# Mutating a minibinder against a CZB domain protein

A tryptophan flanked by leucines marks the binding site on the target, a CZB domain-containing protein from Burkholderiales. A 73-residue minibinder lays its second helix across this largely helical surface. Every structure here is a model, and every verdict on binding comes from computation rather than experiment.

Target sequence: MAAHENWKIRLSTFLAGKSSEYLRPEIICFDNRCDLGKWLHGSAQEQLGKYSSFQQLVAEHKSFHYHASNVVSLTQSGKKEEAQKLLLNGFQQSSERVIKLLNELS

Starting binder: GEEDEGGALTEEDRARFRRAARRYPIQVAKIAILIDLVVIGGDPEAERLLERVMSGLPPEAVRILRRMIRSLS

The two are predicted to dock like this:
Amino acid sequence: MAAHENWKIRLSTFLAGKSSEYLRPEIICFDNRCDLGKWLHGSAQEQLGKYSSFQQLVAEHKSFHYHASNVVSLTQSGKKEEAQKLLLNGFQQSSERVIKLLNELS
Amino acid sequence: GEEDEGGALTEEDRARFRRAARRYPIQVAKIAILIDLVVIGGDPEAERLLERVMSGLPPEAVRILRRMIRSLS
């Protein structure tokens, strides 16, 4: 009935650690492993690359992904306190910068 | 392009995506990045923004984007 709208619940559950085996830093679609990521780093550059706001967004999104990969790696290594510190500082700040840039891209 | 919701993307699906991305490149770029913020960060602001951007697209574009998102799992 609501199966087509369940993607948000499944994704949130995954990030909350309730189904979190074998998280790899690059399993997320925007690291060139899926059609969206391939498009973002390929054809999208041809259409949008001339806009400095798009270039800033891509760069900050890359930084966001880098921080996310480190949080995952620290968590999987049992370093949960270090992972929490990175989540609340570097990762949080990068997420805020990405959202700001998304709002500027219009 | 049928109701193959769990299978691999077909070449027809990719053509539909390319058409949507050509027509709405800013919105598709936002969606691609917002999915990452939602998946990894669980950020409620990113979720609200994702819903807002999706609601501004015509149903055909939304359908192919949702199919691409589902193909990740």

Each round mutates the template, the best design so far. Mutated residues always belong to the binder, and their contact partners to the target.

## Round 1

With Phe17 to Ile and Leu37 to Ala in place, the target is predicted to be engaged far worse than by the template. Originally, Phe17 rests against target Leu36 and Trp39, and Leu37 against Phe64, Val98 and Ile99. The variant cannot be placed reliably, plausibly because two hydrophobic anchors shrink at once.

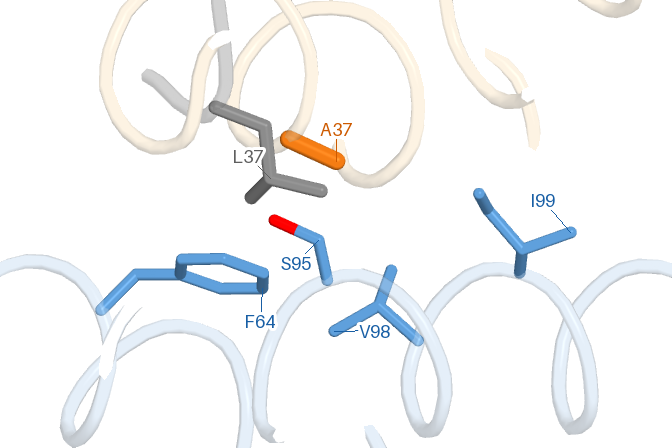
Leu37 to Ala near target Phe64, Val98 and Ile99, with the old side chain gray, the new one orange and target residues blue. In every panel, a dashed line is a polar contact in that particular model; only those that persist from model to model count as bonds in the text.

## Round 2

The Val28 to Pro, Val39 to Gly variant's predicted grip is looser than before. Pro28 still meets target Trp39, and Gly39 grazes Phe14, but the binder shifts and its Arg22 loses a backbone hydrogen bond to target Gln47. Proline and glycine both tend to destabilize helices, which may explain the loss.

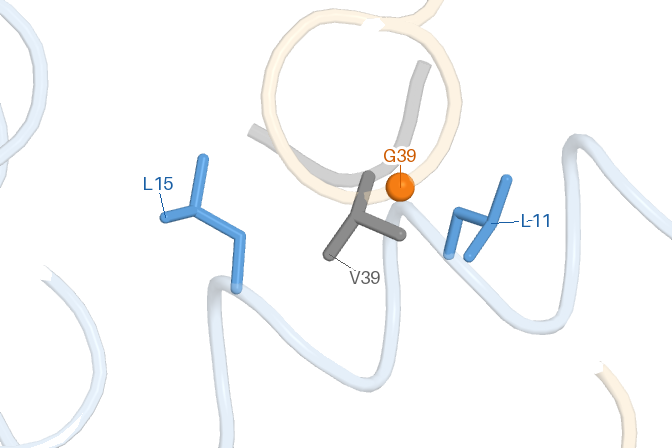
Val39 to Gly, with target Leu11 and Leu15.

## Round 3

Carrying Ala32 to Leu and Leu49 to Ile, the binder is predicted to bind far worse than the template. Ala32 ordinarily touches target Leu36, and Leu49 touches Leu102. No dependable arrangement emerges for the variant. Leucine may overfill the space at position 32, although this round cannot separate the mutations.

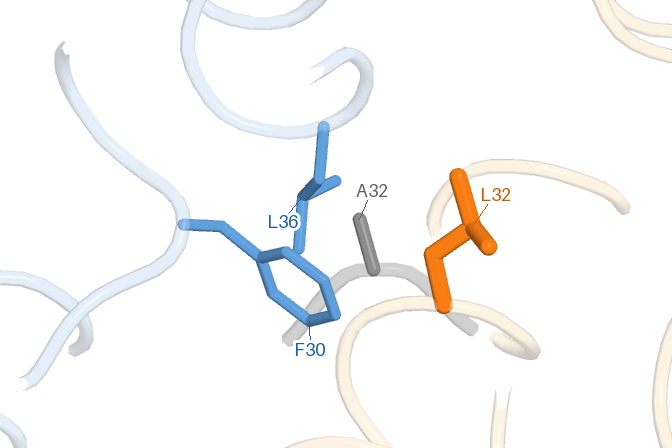
Ala32 to Leu, with target Phe30 and Leu36.

## Round 4

Assuming the binder acquires Asp36 to Glu and Gly42 to Asp, the complex is expected to be less stable. Glu36 keeps the hydrogen bond to target His61 and adds one to His65, while Asp42 brushes Lys8. However, binder Leu9 leaves target Asp35, and binder Ile33 leaves Leu102, so accommodating the longer acid may cost packing elsewhere.

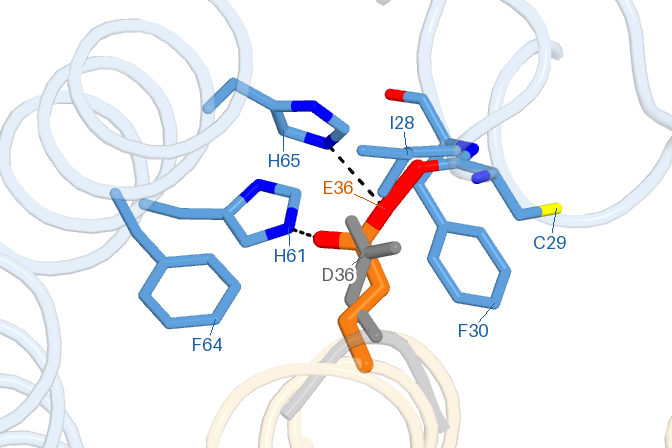
Asp36 to Glu, with target Phe30, His61 and His65.

## Round 5

With Ala29 to Val and Ala32 to Asn in place, modelled engagement is worse than the template's. Val29 reaches beyond target Trp39 to Leu48, Phe54 and Leu105, and Asn32 hydrogen-bonds to the Leu36 backbone. Yet binder Arg22 and Lys30 lose hydrogen bonds to target Gln47 and Leu102, respectively. Crowding, or burial of a polar amide, could be responsible.

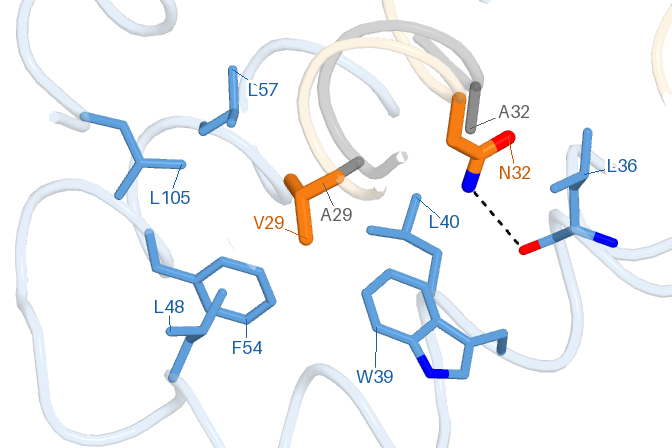
Ala29 to Val and Ala32 to Asn, with target Leu36, Trp39, Leu48 and Phe54.

## Round 6

The Glu45 to Thr, Ser73 to Ala variant's computed grip is about as tight as before. Threonine preserves the packing against target Ile99, and Ala73 gives up only a faint contact with Arg10. Neither original side chain appears essential, and the template stays unchanged.

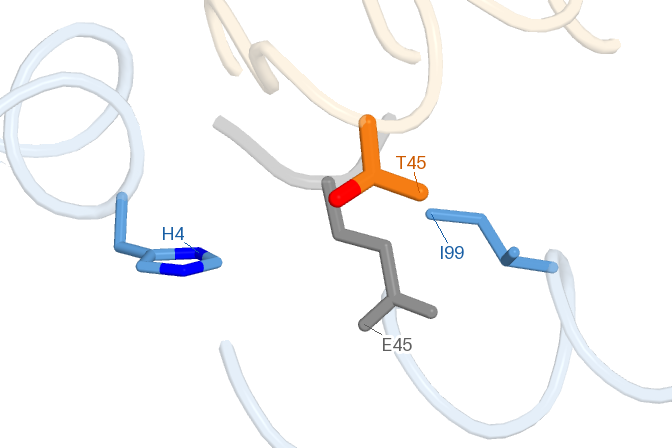
Glu45 to Thr, with target His4 and Ile99.

## Round 7

Carrying Ile26 to Ala and Glu45 to Gln, the binder is expected to bind worse than the template. Ile26 lies against target Leu105 and Ser106, whereas alanine only skims Leu48. Binder Lys30 and Ile33 also lose interactions with target Leu102. Because Gln45 still meets Ile99, the shortened side chain at 26 is the likelier cause.

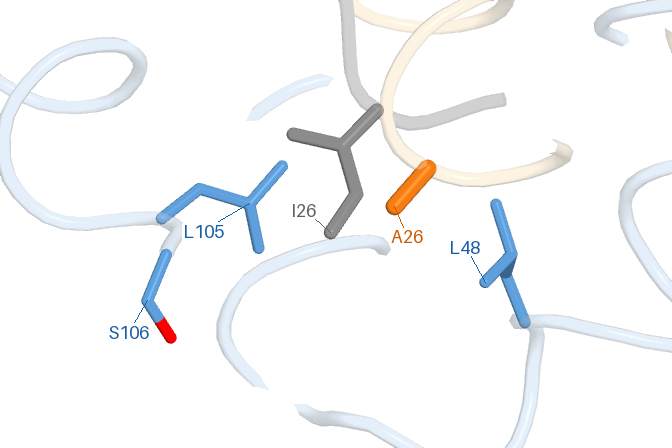
Ile26 to Ala, with target Leu48, Leu105 and Ser106.

## Round 8

Assuming the binder acquires Ala32 to Val and Gly41 to Ser, the complex is predicted to be more stable. The binder shifts, with Val32 contacting target Trp39 and Leu40 as well as Leu36. Ser41 settles against Phe91, which glycine hardly reaches. Both modest enlargements seem to fill available space, and both enter the template.

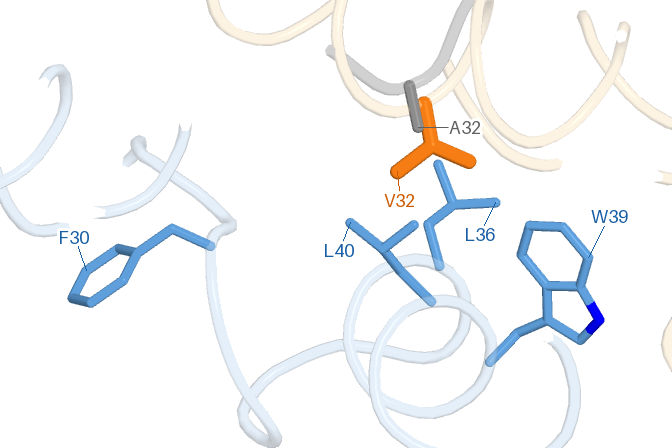
Ala32 to Val, with target Leu36, Trp39 and Leu40.

## Round 9

With Phe17 to Tyr and Lys30 to Arg in place, predicted engagement is far worse than the new template's. Tyr17 keeps target Leu36 but loses Trp39. Arg30 touches Leu102 and Ser106 but lacks lysine's hydrogen bonds to the Leu102 and Leu105 backbone, and the binder moves. Even conservative replacements apparently fit poorly at one or both positions.

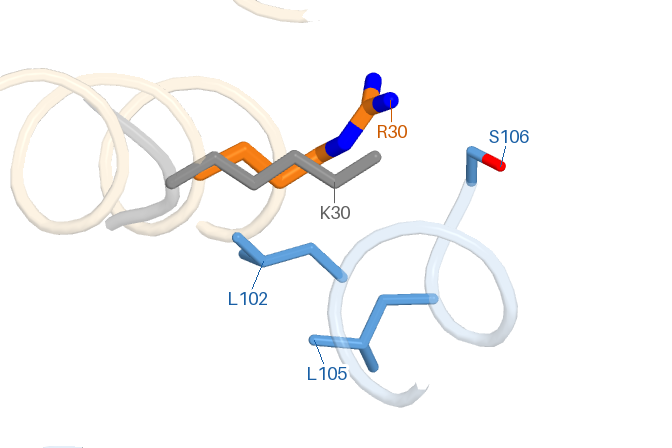
Lys30 to Arg, with target Leu102, Leu105 and Ser106.

## Round 10

The Glu45 to Arg, Leu72 to Thr variant's modelled grip is essentially unchanged. Arg45 stays on target Ile99 and adds a salt bridge to Glu96, while Thr72 trades packing against Cys29 and Cys34 for a glancing contact with Phe30. The effects may cancel, or both may be small. Neither mutation is kept.

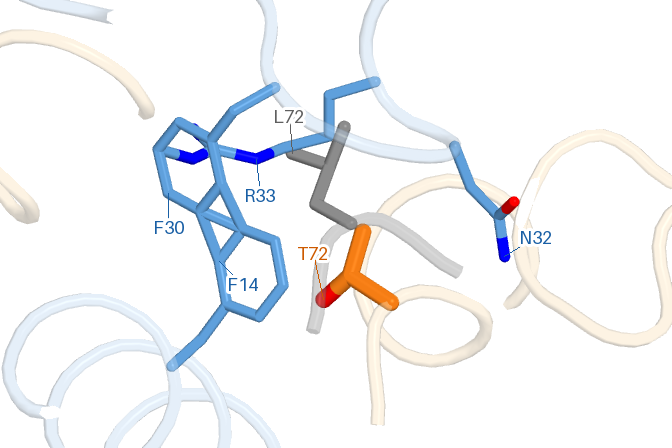
Leu72 to Thr near target Phe30, Asn32 and Arg33, with the old binder superimposed on the new pose.

## Round 11

Carrying Glu47 to Tyr and Leu49 to Phe, the binder is predicted to bind much like the template, which is retained. Tyr47 forfeits a salt bridge to target Arg10, while Phe49 keeps Leu102 and also reaches Asn103. The salt bridge is perhaps worth little, or the added packing compensates.

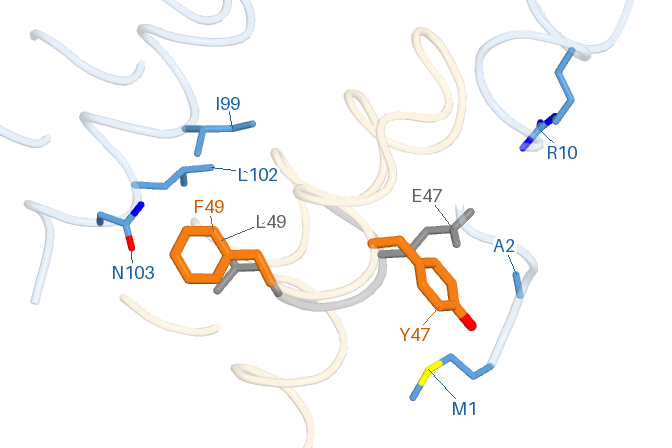
Glu47 to Tyr and Leu49 to Phe, with target Arg10, Leu102 and Asn103.

## Round 12

Assuming the binder acquires Ala21 to His and Leu37 to Asp, the complex is expected to be far less stable. In the template, Ala21 adjoins target Trp39, and Leu37 sits among Phe64, Val98 and Ile99. The variant has no convincing bound position. Burying a charge in that nonpolar patch is probably costly, and histidine may also crowd the tryptophan.

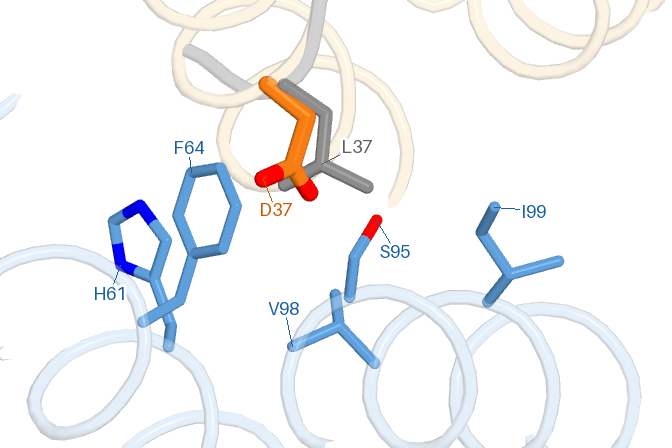
Leu37 to Asp near target Phe64, Val98 and Ile99, with the variant superimposed on the earlier design's pose.

## Round 13

With Ala29 to His and Glu47 to Lys in place, computed engagement is far worse than the template's. His29 extends past target Trp39 to Leu48, Phe54 and Leu57, and Lys47 pairs with Glu5 in place of the bridge to Arg10. Binder Arg22 and Pro25 lose their contacts with target Gln47. As in round 5, bulk at 29 may displace its neighbors.

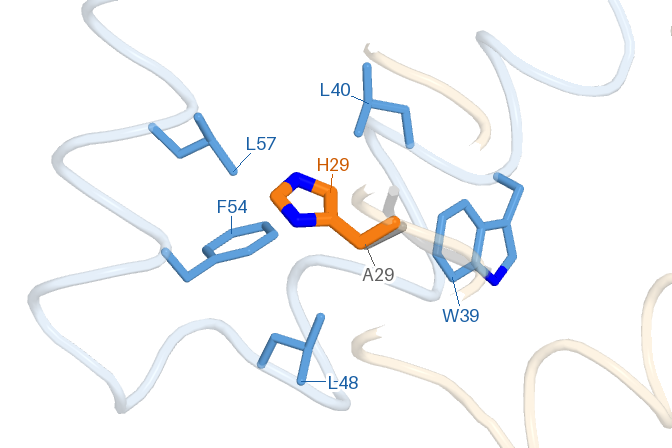
Ala29 to His, with target Trp39, Leu48, Phe54 and Leu57.

## Round 14

The Ala21 to Gly, Val39 to Ile variant's predicted grip is tighter than before, and both mutations join the template. Their own contacts do not explain this: Gly21 only grazes target Trp39 and Gln47, and Ile39 loses valine's faint contact with Tyr22. The benefit may be indirect, since binder Arg14, Ile26 and Asp36 gain packing against target Asp35, Leu48 and Ile28, respectively.

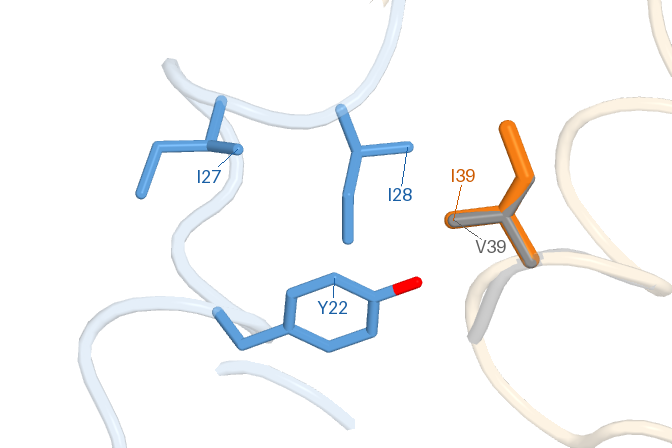
Val39 to Ile, with target Tyr22, Ile27 and Ile28.

## Round 15

Carrying Glu47 to Arg and Leu72 to Met, the binder is expected to bind about as well as the template. Neither residue at 47 holds a lasting contact. Met72 lies against target Arg33 and Leu36, where leucine merely brushes Leu36, but binder Asp36 loses target Ile28. The template stands.

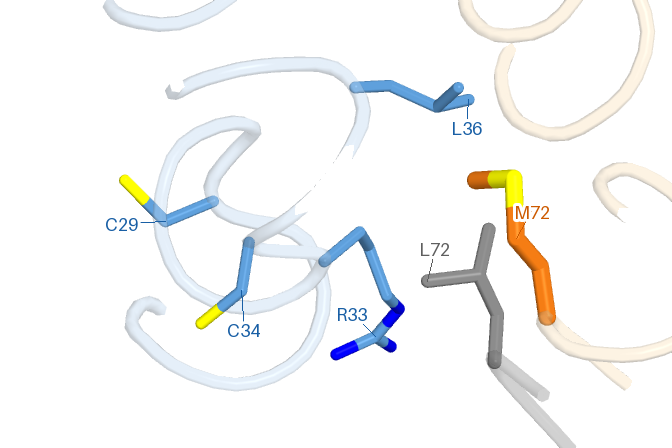
Leu72 to Met, with target Arg33 and Leu36.

## Round 16

Assuming the binder acquires Ala20 to Val and Leu49 to Ile, the complex is predicted to be about as stable as before, and neither is adopted. Position 20 stays off the interface, while Ile49 exchanges packing against target Leu102 for light contact with Ile99 and Asn103. This tolerance points to Leu32 as the problem in round 3, although the template has since changed.

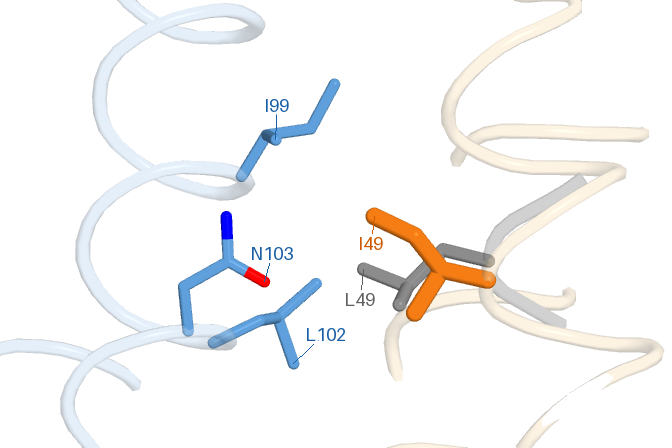
Leu49 to Ile, with target Ile99, Leu102 and Asn103.

## Round 17

With Ile33 to Gly and Met68 to Leu in place, modelled engagement is far worse than the template's. Ile33 normally nestles among target Leu40, Leu57, His61 and Leu102, and Met68 touches Leu36. The variant's placement is uncertain. Glycine probably both empties a central pocket and weakens the helix.

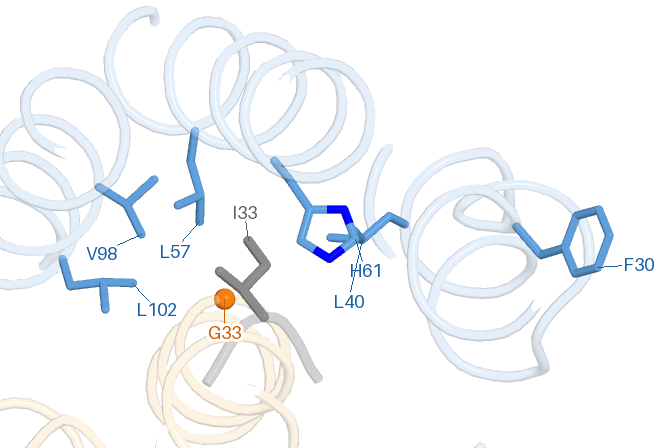
Ile33 to Gly, with target Leu40, Leu57, His61 and Leu102.

## Round 18

The Arg14 to Asn, Asp36 to Met variant's predicted grip is far looser than before. In the template, Arg14 forms a salt bridge with target Asp35, and Asp36 hydrogen-bonds to His61 and His65. No reliable complex is found once both charged groups are gone, suggesting that at least one is an important anchor.

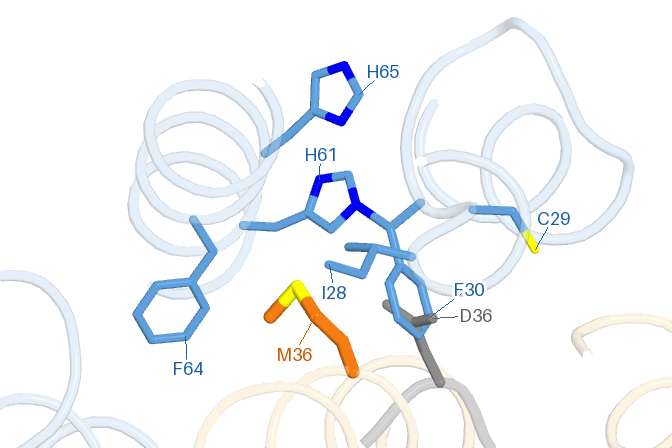
Asp36 to Met, with target Ile28, His61 and His65.

## Round 19

Carrying Ile33 to Val and Met68 to Ser, the binder is predicted to bind worse than the template. Val33 keeps target Leu57, His61 and Leu102 but no longer reaches Leu40, and Ser68 loses Leu36. The milder penalty than in round 17 is consistent with a partly filled pocket, although position 68 may contribute.

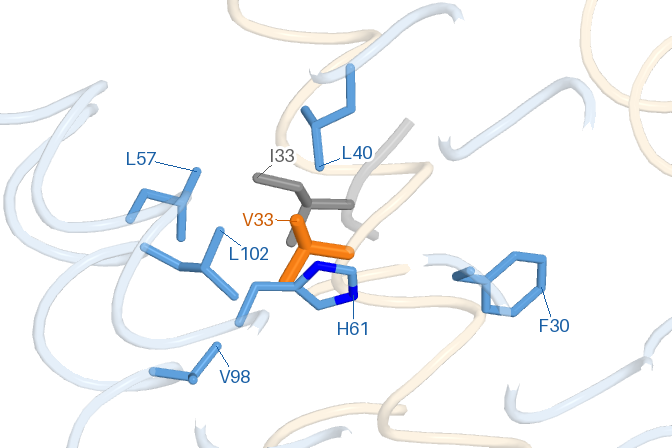
Ile33 to Val, with target Leu40, Leu57, His61 and Leu102.

## Final design

The best design is the template from round 14, carrying Ala21 to Gly, Ala32 to Val, Val39 to Ile and Gly41 to Ser. It is predicted to bind far better than the starting design, with a confidently modelled interface.

Final binder: GEEDEGGALTEEDRARFRRAGRRYPIQVAKIVILIDLVIISGDPEAERLLERVMSGLPPEAVRILRRMIRSLS

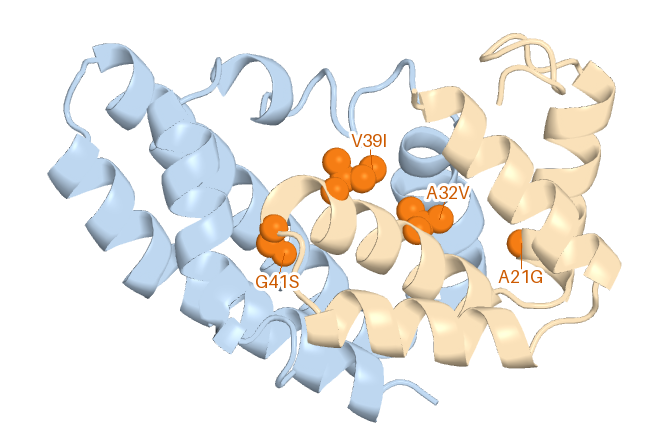
The final complex, with the target pale blue, the binder pale orange and side chains that differ from the start as orange spheres.

## What the target wants

The predictions favor a helix with closely fitted hydrophobic side chains, although paired mutations make each assignment an inference. On the binder, Ile33 fills the pocket around target Leu40, Leu57 and Leu102, Leu37 covers Phe64, Val98 and Ile99, and Ile26 meets Leu48 and Leu105. Around target Trp39, the preferred binder residues are phenylalanine at 17, valine at 32 and small ones at 21 and 29. Binder Ser41 adds packing against target Phe91.

The favored polar anchors are binder Arg14 against target Asp35, Lys30 against the backbone of target Leu102 and Leu105, and Asp36 against target His61 and His65. Binder positions 45, 47, 49 and 72 appear more tolerant.

The predictions disfavor shrinking the hydrophobic anchors, burying charge at 37, enlarging 29, placing leucine or asparagine at 32, replacing the polar anchors, and introducing proline or glycine into the second helix. Extra contacts seem to help most when the existing anchors stay in place.